# A minibinder on the strands of a cupin domain

The surface that this binder covers on its target, a cupin type-2 domain-containing protein, is built mostly from β-strands. Methionine, isoleucine and leucine side chains form a nonpolar floor. To one side runs a strand that offers a phenylalanine ring and backbone groups for hydrogen bonding, and to another lies a loop bearing a glutamate and a lysine. The binder, a miniprotein of 73 residues, meets this surface with a sheet and a helix. All structures and binding effects described here come from computation, and none has been measured in a laboratory.

Target sequence: MEGLKTKILTGLCGEKMMMVLNSTLPDHTVPTHSHPHEQIGMVYSGKAKLKIGDEERIVQKGDFYCIPANVPHSDTCIGDEPFVMLDIFYPVREDFVEKLKKMRR

Starting binder sequence: MKLVFEKKVILKYDGAEFTARLYLDEEKNQYRFEVERIDPDGYTQKLTMEIDDADNEEEIIEVLEVFLKIYNQ

This is the structural model for those sequences.
């Protein structure tokens, strides 16, 4: 997805849960999407307009969020620095795991 | 519900109190973890997540500990 970078944190990808850093670049919006994984986290740095279901708010470092399974969500980076989310997924994002395995054969 | 893990740190960048807790709900065979942030001025935010696999306690604790560590860099 253009304007979104994901860094899987080594040693945190267990059998059931995964932790990642997700970055949305300045001038980018991660378009509305959903996934069956529950996602919770905290803003690590930057600022964004975060929409989760029908709720929309401006979030910045220190703000918490919860994205229940299959709830549509999007974010738009505000300002000149990347919006970085420290996310926990339950269950593991197997699509991310598969990308890692292909890269590390 | 039974409290099975708790860890509290003071965040370096702003002094907020950050507490991670893990509860076991034996009736539902479900873990519930909480992360609570209390700002120096008293403003409080809390997250929870329910995890239906009761044999994951060690993994959940590791995730919470790393979450606290990374955020407090």
């Amino acid at each position: 997805m253009e304007g979104l970078k994901t860094k899987i944190l080594t040693g945190l990808c267990g059998e059931k849960m995964m932790m990642v850093l997700n970055s949305t670049l300045p001038d980018h919006t991660v378009p509305t999407h959903s996934h069956p994984h529950e996602q919770i986290g905290m803003v690590y740095s930057g600022k964004a307009k975060l929409k989760i279901g029908d709720e929309e708010r401006i979030v910045q470092k220190g703000d918490f969020y919860c994205i229940p399974a299959n709830v549509p969500h999007s974010d738009t980076c505000i300002g000149d620095e990347p919006f970085v989310m420290l996310d926990i997924f339950y269950p593991v994002r197997e699509d991310f795991v598969e990308k890692l395995k292909k890269m590390r054969r | 519900m039974k409290l099975v893990f708790e860890k509290k740190v003071i965040l370096k960048y702003d002094g907020a109190e950050f507490t991670a807790r893990l509860y076991l709900d034996e009736e539902k065979n479900q873990y519930r973890f909480e992360v609570e942030r209390i700002d120096p001025d008293g403003y409080t935010q809390k997250l929870t997540m329910e995890i239906d696999d009761a044999d994951n306690e060690e993994e959940i604790i590791e995730v919470l500990e790393v979450f606290l560590k990374i955020y407090n860099q």

In the starting model, the binder's helix lays Val63, Val66, Phe67 and Ile70 on the floor, while its fourth strand brings Gln45, Leu47, Met49 and Ile51 against the target's strands. Each candidate carries one or more swaps and is compared with the reference, the best design so far, from which it is made. The starting design is the first reference.

## The helix and its neighbouring strands

Against the reference, the swap of valine 63 to glycine likely loses on binding, and by a wide margin. The valine sits in the binder's helix and rests on the target's Met17 and Ile88, whereas the glycine candidate cannot be placed reliably on the target. Glycine has no side chain to fill that space and tends to loosen a helix, and either effect could account for the loss. Valine stays.

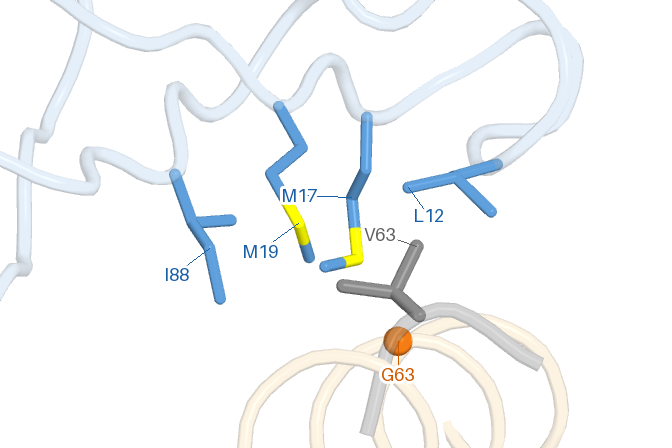
Valine 63 to glycine, with the old side chain in gray, the new residue in orange and the target's Leu12, Met17, Met19 and Ile88 in blue. Dashes in these pictures mark polar contacts in a single prediction; only those that persist from model to model count as bonds in the text.

A candidate combining phenylalanine 33 to tryptophan, aspartate 53 to tyrosine, glutamate 59 to histidine and phenylalanine 67 to tryptophan is predicted to preserve affinity. The larger rings reach further: Trp33 adds the target's Ile88, and Trp67 adds the target's Ile40 and Gly41 and a hydrogen bond to the backbone of its Leu86. Meanwhile Tyr53 gives up a salt bridge to the target's Lys16, and His59 bonds to the target's backbone at Cys13 instead of Glu15 through Met17. The binder's Gln45 also loses its hydrogen bonds to the target's backbone. Gains and losses may cancel, and the reference stands.

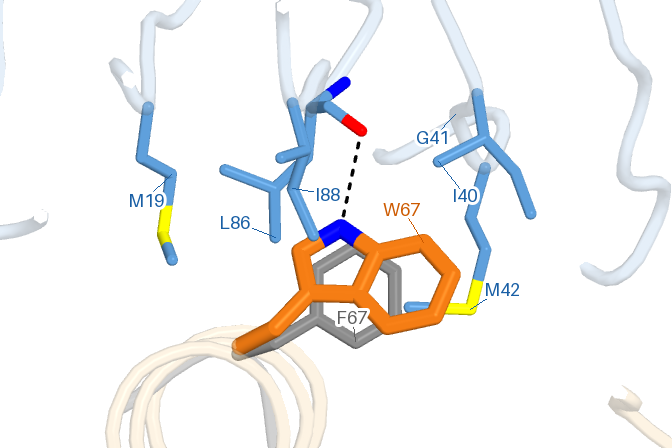
Phenylalanine 67 to tryptophan among the target's Met19, Ile40, Gly41, Met42, Leu86 and Ile88.

If the binder takes on arginine 37 to asparagine, isoleucine 51 to methionine, asparagine 56 to glycine and tyrosine 71 to leucine, the complex is expected to be far less stable. The original residues span the interface, from Arg37 on the target's Gly62 and Phe64 and Tyr71 by its Met42, to Ile51 on its Met17 and Tyr90 and Asn56 on its Lys16. No trustworthy arrangement emerges for the candidate, so the loss cannot be traced to a particular swap. None is kept.

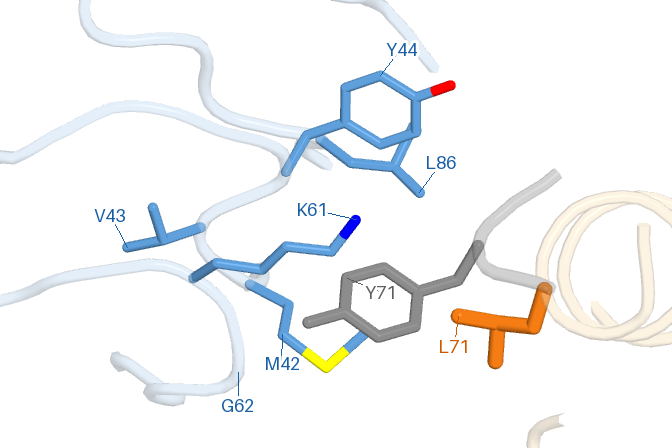
Tyrosine 71 to leucine, overlaid on the reference pose near the target's Met42, Val43, Tyr44, Lys61 and Gly62.

With arginine 37 to glutamate and glutamate 50 to methionine, the computed strength of binding shrinks sharply. Glu50, in the binder's fourth strand, only grazes the target's Glu38 and Tyr90, while Arg37, in the third, lies against the target's Gly62 and Phe64. A negative charge at position 37 may be unwelcome so near the target's Asp63, but the candidate's placement is too uncertain to confirm this. Both swaps are dropped.

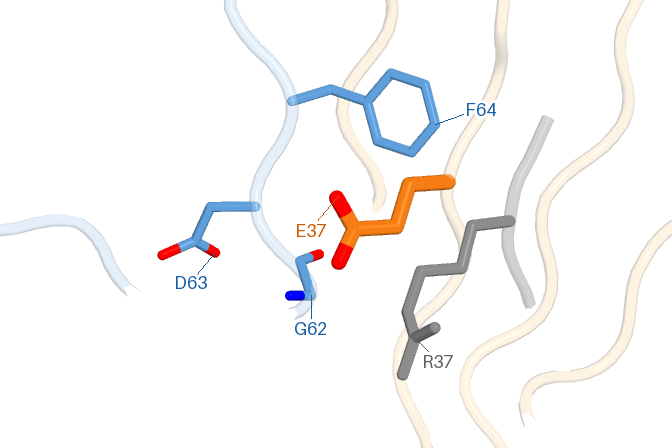
Arginine 37 to glutamate beside the target's Gly62, Asp63 and Phe64.

For valine 35 to tyrosine with glutamate 59 to leucine, predicted binding deteriorates relative to the reference. The binder's Val35 touches the target's Phe64, and its Glu59 hydrogen-bonds to the backbone of the target's loop from Glu15 to Met17. Leucine's side chain cannot make such bonds, and tyrosine may be too bulky for the valine's place. With no dependable model of the new complex, both ideas remain inferences, and the pair is set aside.

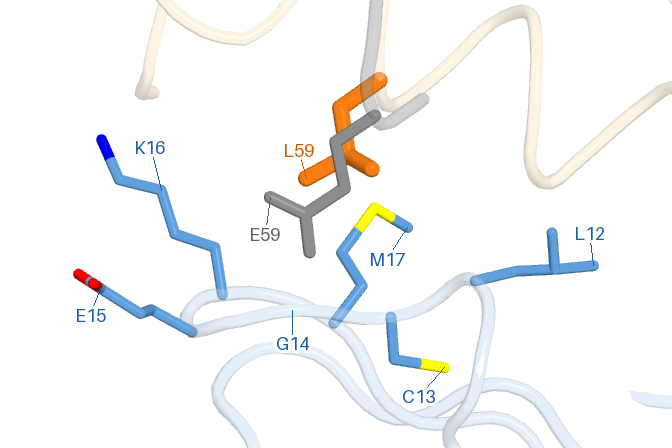
Glutamate 59 to leucine beside the target's Leu12 through Met17.

What tyrosine 71 to alanine does, in the prediction, is boost binding greatly. The tyrosine, near the end of the binder's helix, contacts the target's Met42, Tyr44 and Lys61 and bonds to the backbone of its Val43 and Gly62. Alanine keeps only the touch on Met42. Elsewhere, the binder's Gln45 exchanges a hydrogen bond to the target's Gly62 for one to its Asp63, and the backbone of the binder's Asp52 bonds to the target's Tyr90.

The local contacts alone do not explain the gain. One reading is that the large ring props the partners apart, and that a small, helix-friendly residue lets them settle together. The Ala71 candidate becomes the reference.

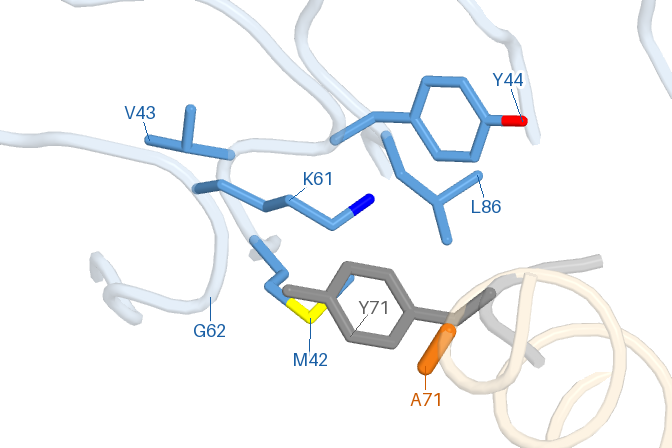
Tyrosine 71 to alanine with the target's Met42, Val43, Tyr44, Lys61, Gly62 and Leu86.

## The sheet beside the target's Phe64

Together, phenylalanine 18 to leucine, valine 35 to leucine, arginine 37 to lysine and tyrosine 43 to lysine likely win on binding against the reference. Binder positions 18, 35 and 37 all keep their contact with the target's Phe64, though Leu18 no longer reaches the target's Met42. Lys43 forms a salt bridge with the target's Asp63, where the tyrosine has no lasting partner, and the binder's Gln45 turns from that aspartate back to the target's Gly62 backbone. The new charge pair is a plausible contributor, but no swap is tested alone. All four pass into the new reference.

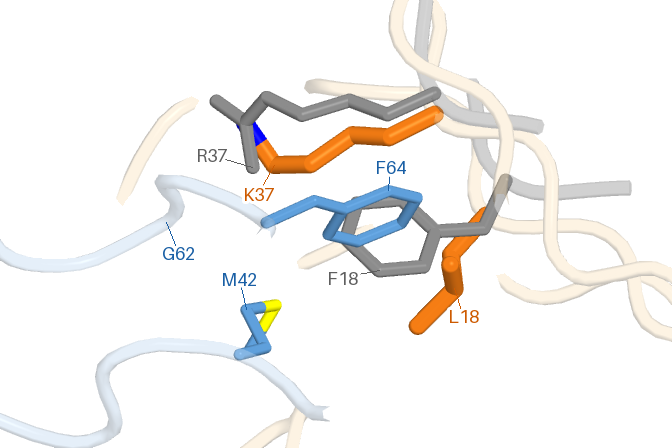
Arginine 37 to lysine and phenylalanine 18 to leucine around the target's Met42, Gly62 and Phe64.

The candidate with tyrosine 13 to arginine, glutamine 45 to leucine, methionine 49 to leucine and asparagine 56 to aspartate is modelled as strongly affinity-lowering. Leu45 still touches the target's Phe64 but cannot hydrogen-bond to the backbone there, and the neighbouring salt bridge from the binder's Lys43 disappears. Leu49 falls short of the target's Ile88. Arg13 gains bonds to the target's backbone but brings positive charge near its Lys61, while Asp56 brings negative charge near its Glu15. Any of these could contribute, and the reference is retained.

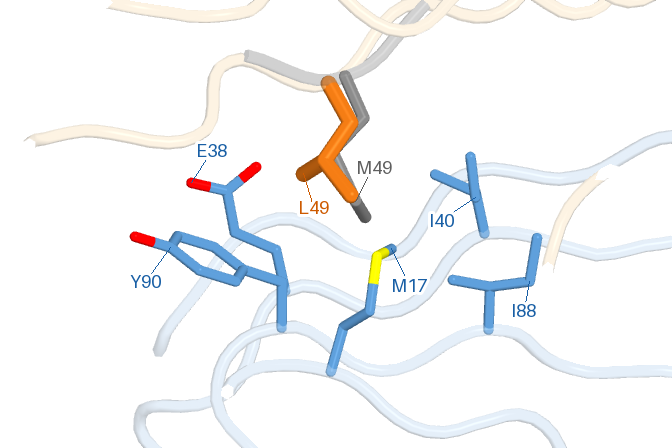
Methionine 49 to leucine among the target's Met17, Glu38, Ile40, Ile88 and Tyr90.

Should the binder acquire tyrosine 13 to arginine, phenylalanine 33 to leucine, leucine 35 to phenylalanine and glutamine 45 to leucine, the complex is predicted to be much less stable. In the third strand, Leu33 withdraws from the floor while Phe35 extends to the target's Ile88. Arg13 again approaches the target's Lys61, and the binder again loses the hydrogen bonds of Gln45 and the salt bridge of Lys43. The recurrence casts suspicion on the two shared swaps without separating them. Nothing is carried forward.

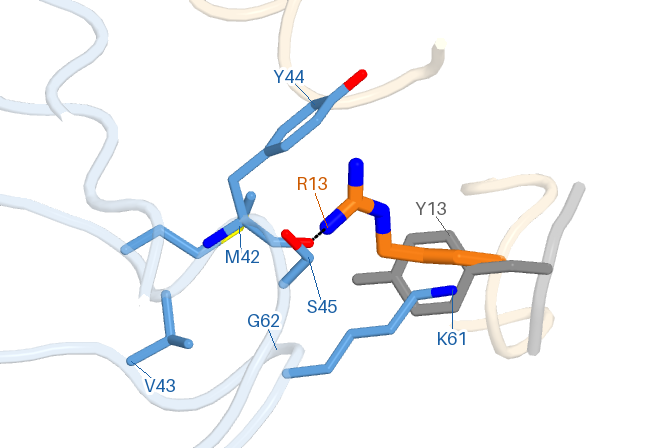
Tyrosine 13 to arginine near the target's Met42 through Ser45, Lys61 and Gly62.

For the candidate with leucine 24 to lysine and glutamine 45 to isoleucine, the modelled strength of binding falls. Position 24, in the binder's second strand, makes no consistent contact with the target in either form. Ile45 keeps the contact with the target's Phe64 but forfeits the bonds to the backbone of its Gly62 and Phe64, and the salt bridge from the binder's Lys43 is lost once more. This strengthens the inference that position 45 needs a polar tip, although Lys24 could affect the binder's own fold. The reference is unchanged.

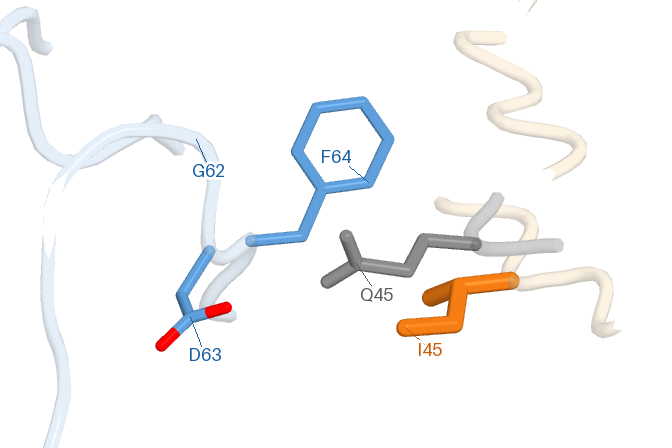
Glutamine 45 to isoleucine against the target's Gly62, Asp63 and Phe64.

## The helix and the flanking loops

With valine 63 to methionine and glutamine 73 to tryptophan, predicted binding persists about unchanged. Met63 keeps the target's Met17 and trades its Ile88 for its Met18 and Met19. At the binder's terminus, Trp73 meets the target's Tyr44 just as the glutamine does. Set beside the glycine result, this suggests that position 63 needs nonpolar bulk but allows some freedom of shape. Neither swap is adopted.

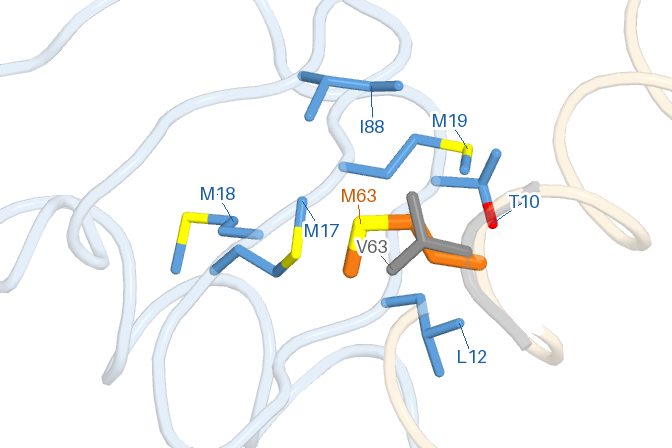
Valine 63 to methionine with the target's Met17, Met18, Met19 and Ile88.

The computed effect of tyrosine 13 to aspartate is to leave binding much as it is. This binder loop residue stays against the target's Lys61 and now forms a salt bridge with it, while the binder's Gln73 loses touch with the target's Tyr44. A charge pair at the rim may earn little more than it costs to draw both charges away from water. Tyrosine remains.

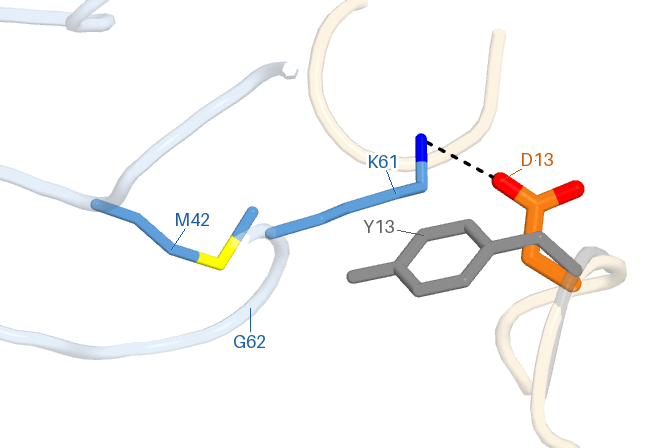
Tyrosine 13 to aspartate beside the target's Met42, Lys61 and Gly62.

Glutamate 59 to aspartate likely ties with the reference on binding. The glutamate lies along the target's loop from Gly14 to Met17 and bonds to much of its backbone. The shorter aspartate bonds only to the backbone of the target's Glu15 and sits near that residue's negative charge. The thinner contacts do not explain a tie, which suggests that the full network is dispensable. Glutamate is retained.

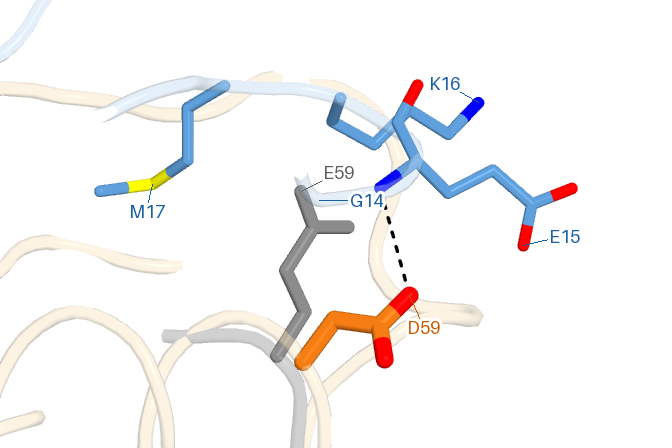
Glutamate 59 to aspartate at the target's Gly14, Glu15, Lys16 and Met17.

The pairing of glutamate 59 to asparagine with isoleucine 70 to proline is predicted to lower affinity severely. In the reference, Glu59 holds the target's loop and Ile70 nestles against the target's Leu21, Tyr44 and Leu86, but the candidate finds no well-defined seat. Proline lacks the backbone hydrogen that a helix relies on, and position 59 has just tolerated shortening. Proline is therefore the likelier cause, though the lost charge may also matter. The pair is discarded.

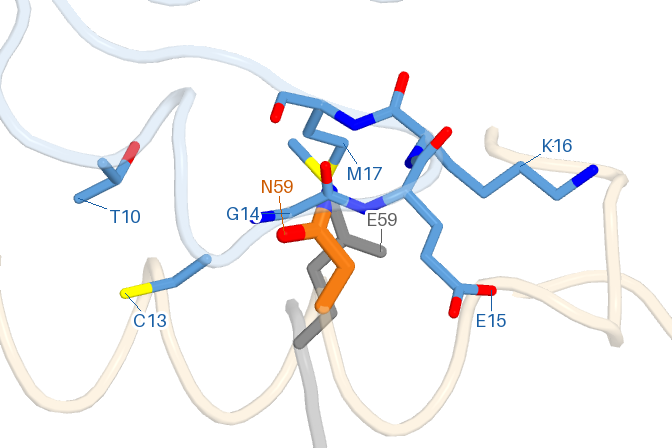
Glutamate 59 to asparagine, overlaid on the reference pose by the target's Thr10 and Cys13 through Met17.

## The nonpolar face of the binder

If leucine 35 goes to tryptophan and lysine 37 to alanine, the complex is expected to be far less stable. These neighbours in the binder's third strand both lean on the target's Phe64, and the lysine also meets its Gly62. The new contacts cannot be read with confidence. Tryptophan may crowd the target's ring while alanine leaves part of it uncovered, and neither is kept.

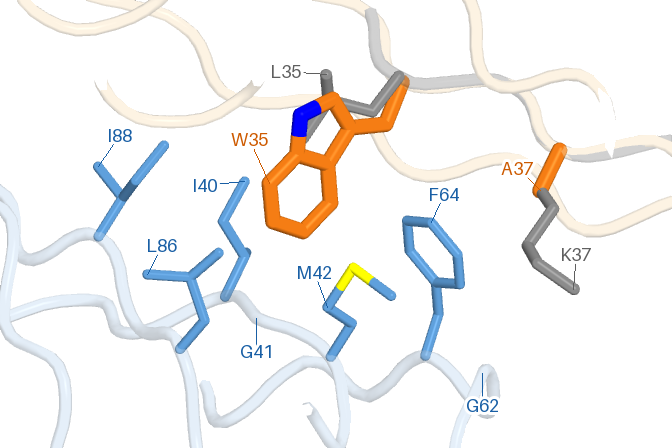
Leucine 35 to tryptophan and lysine 37 to alanine near the target's Ile40, Met42, Gly62, Phe64 and Ile88.

For lysine 37 to tryptophan alone, the predicted strength of binding drops steeply. The lysine's fit along the target's Gly62 and Phe64 gives way to a complex of uncertain geometry, and here a single swap is responsible. Arginine and lysine both serve at this position, whereas asparagine, glutamate and alanine each appear in poorly ranked combinations. The site seems to favor a long, flexible, positive side chain, and lysine stays.

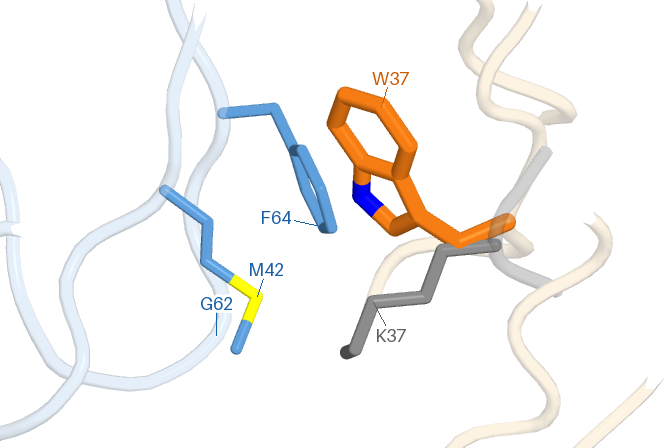
Lysine 37 to tryptophan with the target's Met42, Gly62 and Phe64.

With leucine 18 to histidine, glutamate 59 to aspartate, isoleucine 70 to threonine and alanine 71 to leucine, computed binding deteriorates relative to the reference. His18 lets go of the target's Phe64, Asp59 merely touches its Glu15, and Thr70 retains only its Leu86. Leu71 gains contact with the target's Met42, Tyr44 and Leu86, but the binder's Lys43 loses its salt bridge. Polar residues at nonpolar sites and renewed bulk at position 71 are both plausible costs. The reference holds.

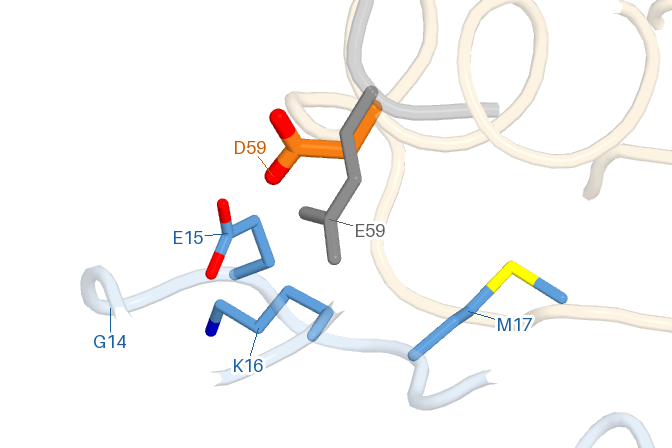
Glutamate 59 to aspartate alongside the target's Gly14 through Met17.

What phenylalanine 33 to leucine and asparagine 56 to serine do together is raise predicted binding. The phenylalanine rests on the target's Met17, Ile40 and Ile88, whereas the leucine only brushes the first two. Ser56, early in the helix, similarly eases away from the target's Lys16, while the binder's Leu47 gains the target's Cys66. The lighter contacts offer no direct explanation, though smaller side chains may let their neighbours seat better. Leu33 also occurs in an earlier, much weaker-ranked combination, so it cannot be credited alone. Both swaps enter the reference.

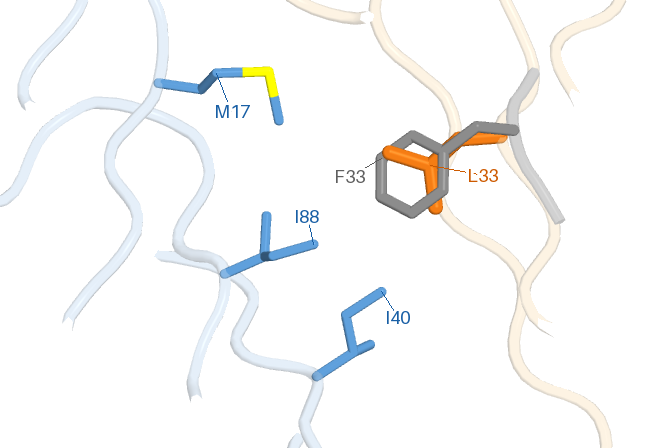
Phenylalanine 33 to leucine facing the target's Met17, Ile40 and Ile88.

Against this reference, leucine 47 to isoleucine likely ties on binding. From the binder's fourth strand, either isomer covers the target's Ile40, Gly41 and Phe64. Isoleucine misses the target's Cys66, while the binder's Met49 picks up the target's Gln39. Nonpolar volume appears to matter more here than the position of the branch, and leucine remains.

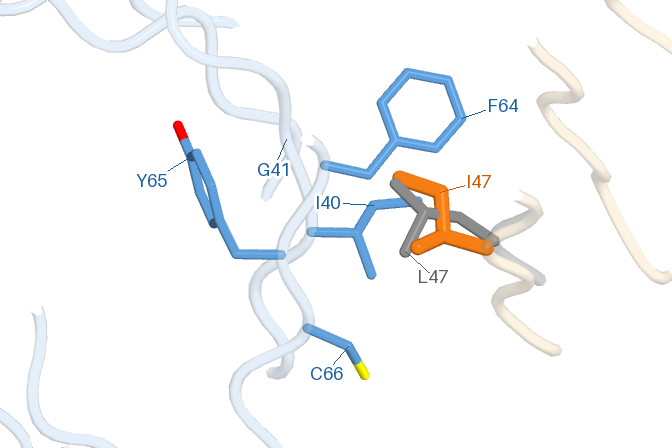
Leucine 47 to isoleucine among the target's Ile40, Gly41, Phe64, Tyr65 and Cys66.

## The interface as a whole

The best design of the series carries phenylalanine 18 to leucine, phenylalanine 33 to leucine, valine 35 to leucine, arginine 37 to lysine, tyrosine 43 to lysine, asparagine 56 to serine and tyrosine 71 to alanine. It is predicted to bind far better than the start, and its interface is modelled with confidence.

Final binder sequence: MKLVFEKKVILKYDGAELTARLYLDEEKNQYRLELEKIDPDGKTQKLTMEIDDADSEEEIIEVLEVFLKIANQ

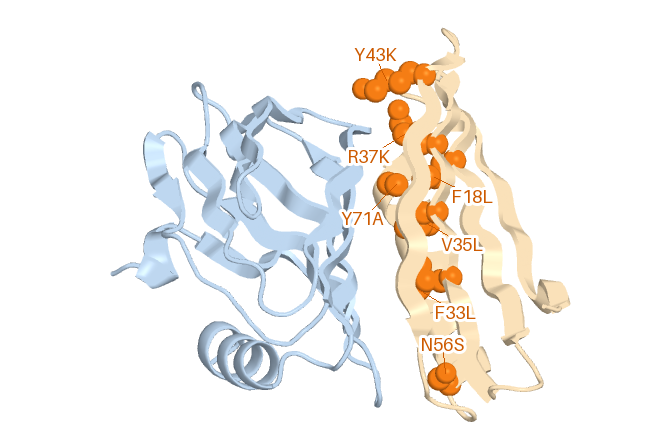
The final complex, with the target in pale blue, the binder in pale orange and the side chains that differ from the start as orange spheres.

The predictions favor a binder that covers the target's floor with well-fitted nonpolar side chains: Leu47 or isoleucine, Met49 and Ile51 from the sheet, and Val63, Val66, Phe67 and Ile70 from the helix. Extra bulk brings no clear reward. The strongest isolated gain comes from a small alanine at binder position 71, and the smaller Leu33 and Ser56 are favored as a pair.

Around the target's Phe64, the predictions favor leucines at binder positions 18 and 35, a long positive side chain at 37, a glutamine at 45 to hydrogen-bond with the target's backbone, and a lysine at 43 to pair with the target's Asp63. The rim is more forgiving. The binder's Asp53 and Glu59 engage the loop around the target's Lys16, but aspartate serves about equally well at 59, as it does in place of the binder's Tyr13.

The predictions argue most directly against glycine at binder position 63, tryptophan at 37 and tyrosine at 71. With less certainty, because the swaps come in groups, they also disfavor a nonpolar residue at 45, a large aromatic ring at 35, proline in the helix, polar residues at 18 and 70, and like charges placed beside the target's Lys61 and, from position 56, its Glu15.